The target is a DRBM domain-containing protein from Clavulina sp. PMI_390.

Target sequence: MPFISRNLIFFHNTIAIPRSLSYDWDIVRGWDPEGQERWCVTLIIEGTHVAKGYGKDIAWAKDKACWEYCTAKGLHPPSY

Starting nanobody, numbered sequentially along the chain: QVQLQESGGGLVQAGSSLRLACAATGSIFSKLVVGWYRQAPGKQRGMVAIITGEGYTFYADSVKGRFTISRDNAKNTVYLQMNSLKPEDTATYYCHAFNISDSRRYTPKDNYWGQGTQVTVSS

The two are predicted to dock like this:
Amino acid sequence: MPFISRNLIFFHNTIAIPRSLSYDWDIVRGWDPEGQERWCVTLIIEGTHVAKGYGKDIAWAKDKACWEYCTAKGLHPPSY
Amino acid sequence: QVQLQESGGGLVQAGSSLRLACAATGSIFSKLVVGWYRQAPGKQRGMVAIITGEGYTFYADSVKGRFTISRDNAKNTVYLQMNSLKPEDTATYYCHAFNISDSRRYTPKDNYWGQGTQVTVSS
Repeated sequence: MPFISRNLIFFHNTIAIPRSLSYDWDIVRGWDPEGQERWCVTLIIEGTHVAKGYGKDIAWAKDKACWEYCTAKGLHPPSY
Repeated sequence: QVQLQESGGGLVQAGSSLRLACAATGSIFSKLVVGWYRQAPGKQRGMVAIITGEGYTFYADSVKGRFTISRDNAKNTVYLQMNSLKPEDTATYYCHAFNISDSRRYTPKDNYWGQGTQVTVSS
């Protein structure tokens, strides 16, 4: 199945746009919690580092960071 | 550069149907996440439905089962079929498009808005 950035789309359209939130990314090459070399993406909302995601590519890592943020806030993003 | 034009709004009775259309101009339509938002007086603008270039759809809980979003990439158009309309669906409906690029920063220029079309549902 092709990768779809479901959690980024959910975050952008249901959270960021309705609340007029500014957000950004910190993108580095690094190591995930399992010790695998991955892209490490931090979601930054209004200047605050709020969630991290890891992945083999940046799009996946961004999507994971959005999932982490939404889940921590008790929001119910679509799952695959 | 993307421009969006809505059509299909109007005044209808509860239980009726309407079909909104959002026609887009620009060469990147197939890359856009396109959707509908609505805003009633005194309320925040809320997401109604969105559709990705790949055809995946997301709906607000309040419209699931009643509204269907679809896209026709050949016509650069997204439709919102609204069935079983209720008075609480009364709002200005806005078409919105978002280019899901590798931009490092969300900005207003990454988002495109239509002018809005009024939907009024009387009881």

Every structure and every effect on binding described here is a computed prediction, not a measurement.

## Step 1: Y106→W

What does a larger ring do at position 106 in the binder's CDR3?

Prediction: Binding is about unchanged, and the starting nanobody remains the working design. Like tyrosine, tryptophan rests against target H12 and Y23 and makes a backbone-to-backbone hydrogen bond with Y23. The extra ring area finds no new partner.

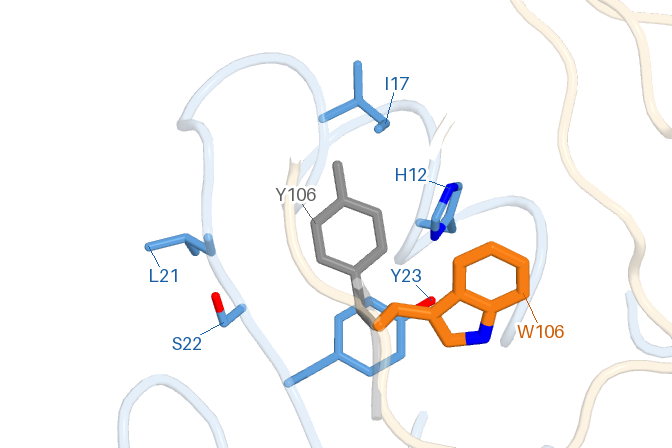
Y106→W, with the old side chain in gray, the new one in orange, and target H12, I17, L21, S22 and Y23 in blue. In every panel, a dashed line is a polar contact in that particular model; a bond that most other predictions lack is treated as absent in the text.

## Step 2: I50→T/F58→Y

How does CDR2 respond to two new hydroxyl groups?

Prediction: The pair comes out level and is not kept. In the working design, I50 lies against target N13, and F58 against target R6, I9 and P78. The variant cannot be placed reliably, so its contacts are unknown.

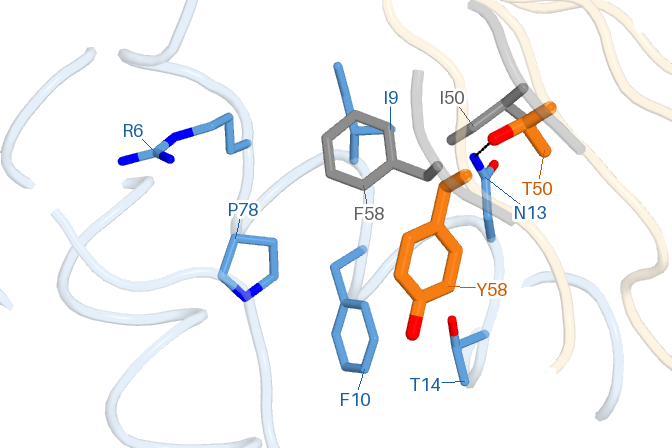
I50→T/F58→Y with target R6, I9, F10, N13, T14 and P78.

## Step 3: F98→L/Y106→W

What if CDR3 gives up one ring and enlarges another?

Prediction: This variant underperforms in silico and is dropped. Both original rings touch target H12, but the new pose is too uncertain to read. Since Y106→W alone is neutral, the likely cause is F98→L or the combination.

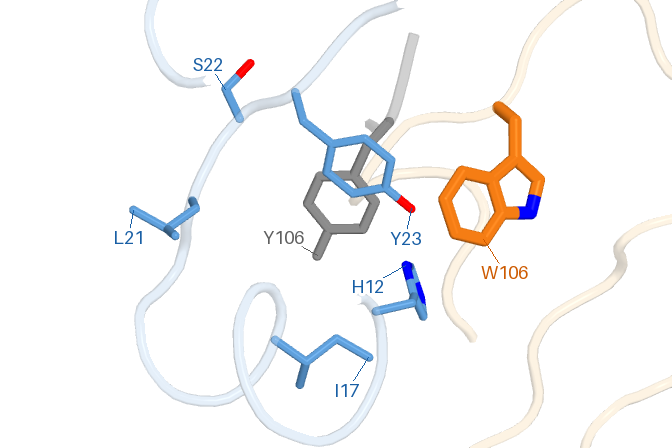
Y106→W laid onto the earlier pose, with target H12, I17 and Y23.

## Step 4: F58→L

What happens when leucine replaces this CDR2 ring?

Prediction: The nanobody is expected to be a stronger binder and becomes the working design. L58 keeps the contact with target I9, leaves R6 and P78, and reaches F10. Binder Y37 also picks up target P18. A compact, branched side chain may fit the hydrophobic I9 and F10 patch on the target's helix more closely.

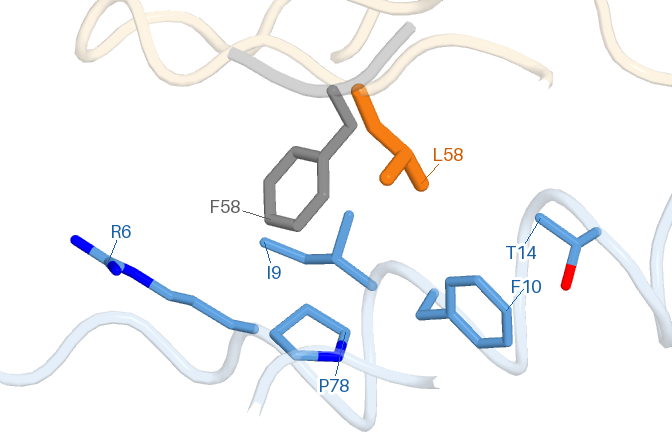
F58→L with target R6, I9, F10 and P78.

## Step 5: F98→L/Y106→W

How does this CDR3 pair behave alongside L58?

Prediction: It again comes out behind and is discarded. No dependable pose shows what becomes of the contacts with target H12 and Y23, though the repeat suggests that position 98 prefers a ring.

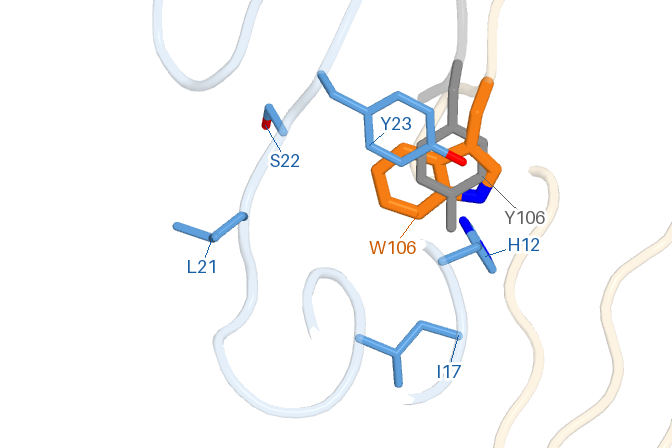
Y106→W with target H12, I17 and Y23.

## Step 6: V34→M/I100→L

What comes of hydrophobic swaps in CDR1 and CDR3?

Prediction: The effect is positive, and both mutations are carried forward. I100 only grazes target L8, whereas L100 settles against L8 and I9, perhaps because leucine branches farther from the backbone. Position 34 has no lasting target contact before or after. Elsewhere, binder Y37 loses target P18 and binder M47 loses target T14. Neither mutation is tested alone, so the gain belongs to the pair.

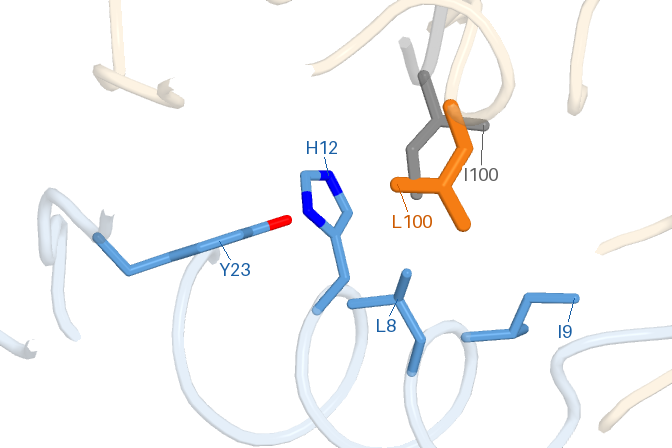
I100→L with target L8, I9, H12 and Y23.

## Step 7: R104→G/N111→D

What if CDR3 sheds a positive charge and adds a negative one?

Prediction: The variant comes out ahead and is the new working design. G104 keeps arginine's backbone hydrogen bond to target W25. D111 still touches target I17 and adds a hydrogen bond to H12, whose imidazole is a natural partner for a carboxylate. Removing arginine might also ease repulsion from target K62, but the two effects cannot be separated. The gain comes despite binder Y56 losing target I9 and binder P108 losing target L21 and S22.

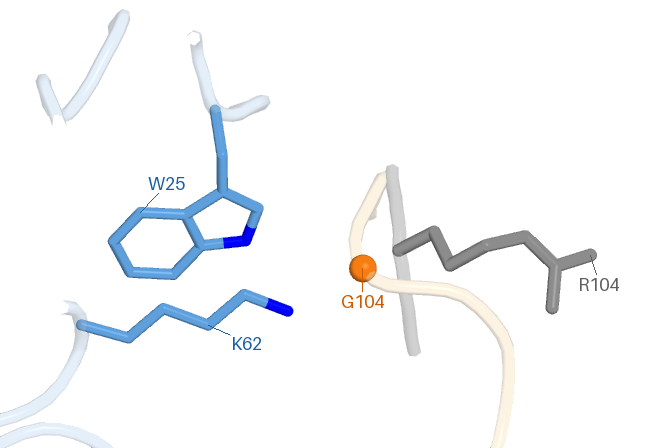
R104→G with target W25 and K62.

## Step 8: R105→N/Y106→N

How do two asparagines compare with these large CDR3 residues?

Prediction: A weaker binder is expected, so R105 and Y106 stay. N105 only skims target D24, which arginine lies against. N106 loses target H12 and the backbone hydrogen bond to Y23, which it now hardly reaches. Binder H96, G104 and P108 also lose their links to target I17, W25 and S20, respectively. Short polar side chains probably offer too little surface to seat the loop.

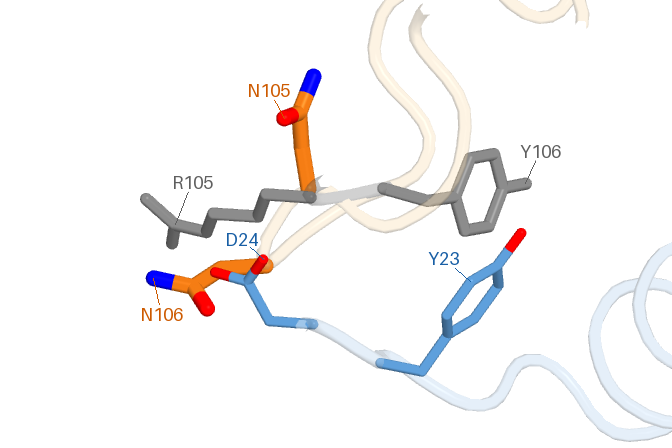
R105→N/Y106→N with target Y23 and D24, the old binder laid onto the new pose.

## Step 9: T107→Q

Does a longer polar side chain matter here in CDR3?

Prediction: It makes little difference, and T107 stays. Either residue merely brushes target S22, although neighboring binder P108 gains contact with target L21 and S22.

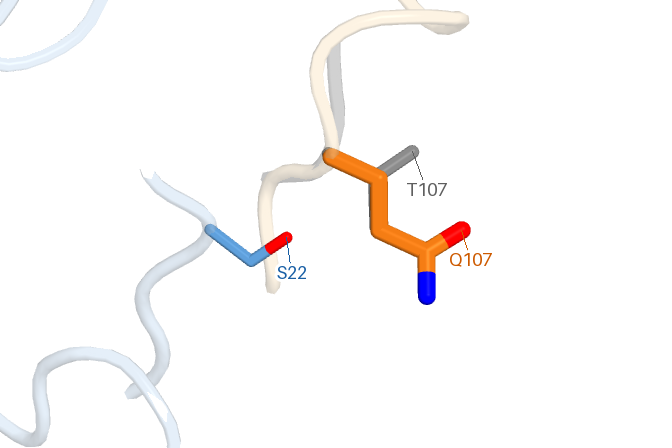
T107→Q with target S22.

## Step 10: H96→Y

What does tyrosine do at the base of CDR3?

Prediction: The designs are about even, and H96 remains. Y96 keeps the contact with target I17 and adds a hydrogen bond to H12, while binder Y56 regains target I9. The contacts do not explain why these additions bring no gain.

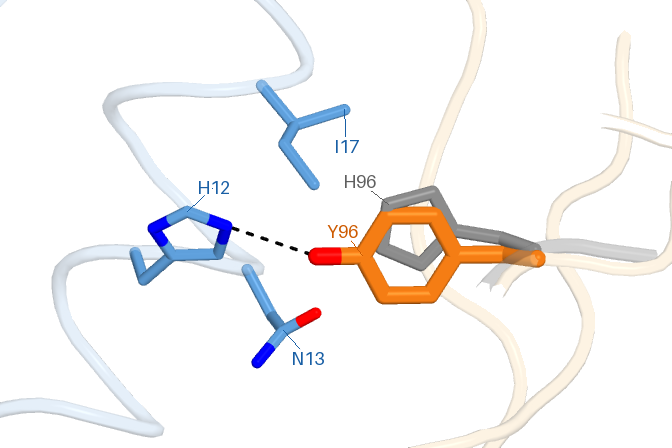
H96→Y with target H12, N13 and I17.

## Step 11: Y106→F

What happens when this CDR3 ring loses its hydroxyl?

Prediction: Binding holds steady, and the mutation is not adopted. F106 retains target H12, Y23 and the backbone hydrogen bond, so the hydroxyl looks dispensable. It also reaches target I17, which binder H96 and D111 lose. Binder Q44 and P108 gain target P18 and L21, respectively.

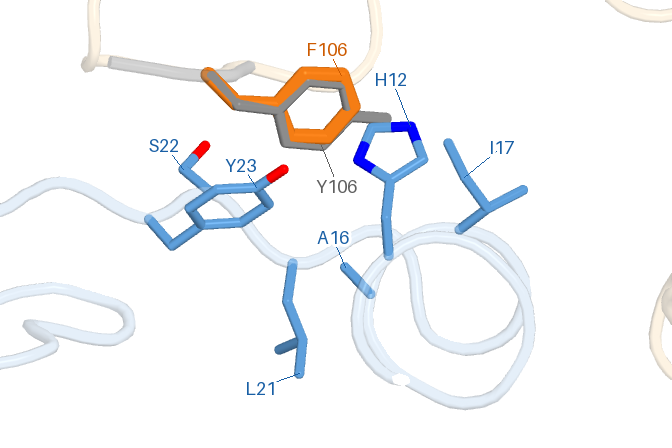
Y106→F with target H12, I17, L21 and Y23.

## Step 12: F98→Y

And what if the CDR3 ring at 98 gains a hydroxyl?

Prediction: This is roughly a tie, so F98 stays. Y98 still lies against target H12, adds N13 and I17, and hydrogen bonds to N13. Among other shifts, binder D111 loses its hydrogen bond to target H12, so gains and losses may cancel.

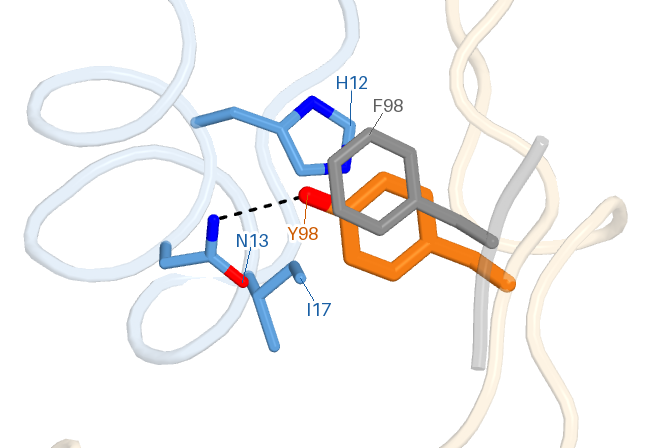
F98→Y with target H12, N13 and I17.

## Step 13: G104→L

How does a hydrophobic side chain fare in place of this CDR3 glycine?

Prediction: The effect is negative, and glycine is retained. L104 makes only glancing contact with target D24, W25 and K62, and the backbone hydrogen bond to W25 disappears. So does the bond from binder D111 to target H12. Arginine keeps the W25 bond, so size alone is an unlikely explanation. Leucine may instead suit these partly charged surroundings poorly.

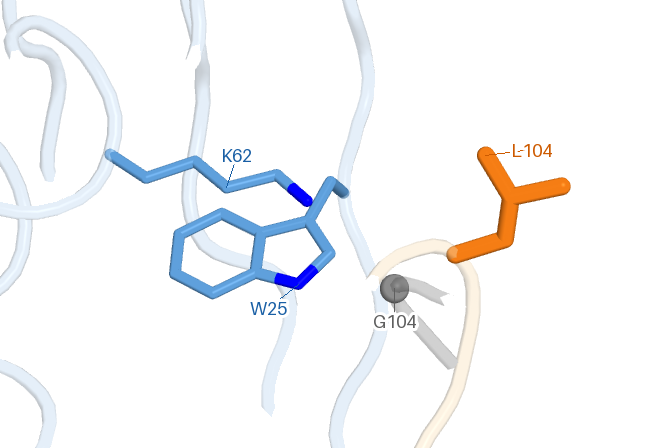
G104→L with target W25 and K62.

## Step 14: D102→R

What does reversing a charge in CDR3 do?

Prediction: The variant outperforms the working design in silico and replaces it. Neither residue touches the target consistently. Binder G104 even loses its hydrogen bond to target W25, and binder D111 its contact with target I17, so the contacts leave this gain unexplained.

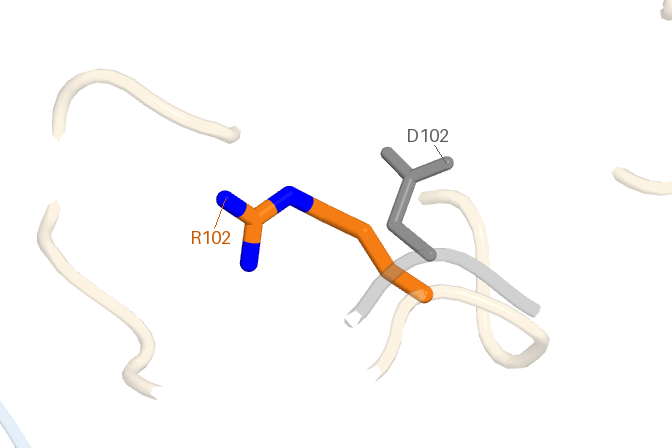
D102→R, with no target residue close enough to draw.

## Step 15: T107→Y

What does an aromatic ring do at position 107 of CDR3?

Prediction: Binding is much the same, and threonine stays. Y107 turns a faint touch on target S22 into a fuller contact, and binder P108 joins it there. Covering this small polar residue seems to be worth little.

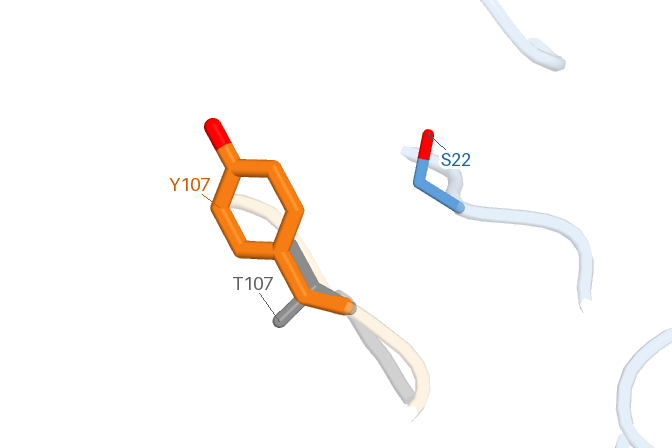
T107→Y with target S22.

## Step 16: T52→N

How does an amide compare with threonine in CDR2?

Prediction: Neither comes out ahead, and T52 is kept. N52 sits more fully against target I9, and binder V33 reaches it too, but binder I50 and L100 lose it. Contact appears to be largely redistributed.

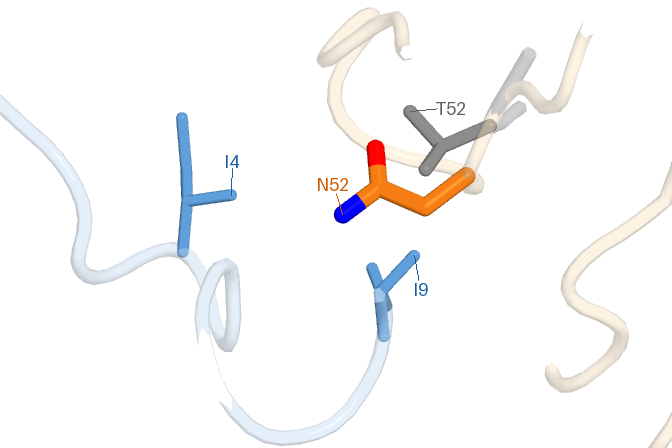
T52→N with target I4 and I9.

## The resulting design

The best design carries V34→M/F58→L/I100→L/D102→R/R104→G/N111→D. It is predicted to bind far better than the starting nanobody, with moderate confidence in the modelled interface.

Final sequence: QVQLQESGGGLVQAGSSLRLACAATGSIFSKLVMGWYRQAPGKQRGMVAIITGEGYTLYADSVKGRFTISRDNAKNTVYLQMNSLKPEDTATYYCHAFNLSRSGRYTPKDDYWGQGTQVTVSS

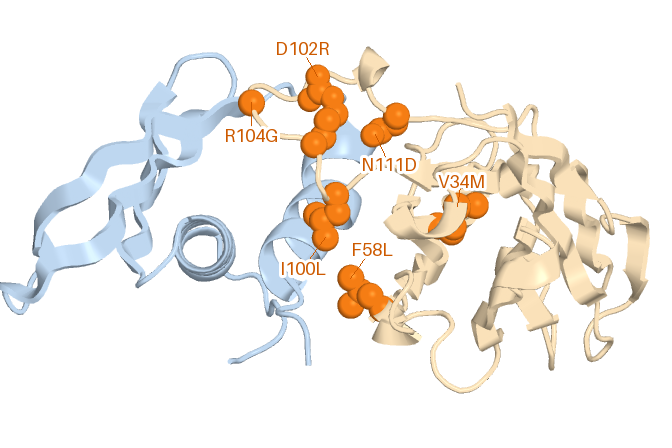
The final complex, with the target in pale blue, the binder in pale orange and the mutated side chains as orange spheres.

## What this target wants

The predictions favor hydrophobic cover for the target's helix, with binder L58 on target F10 and binder L100 on target L8 and I9. Farther along, binder Y37 hydrogen bonds to target N13 and joins binder H96 and W113 around target I17.

Around target H12, they favor aromatic rings at binder positions 98 (F or Y) and 106 (Y, F or W), with binder D111 as a hydrogen bond partner. The backbones of binder R105 and Y106 bond to the target's strand at D24 and Y23. Binder R102 is favored without an evident contact, while M34/L100 and G104/D111 are supported only as pairs.

The predictions argue against leucine at binder position 104, asparagines at 105 and 106 together, and F98→L combined with Y106→W. The larger side chains tried at binder positions 52, 96 and 107 bring no predicted advantage, even where they add contacts.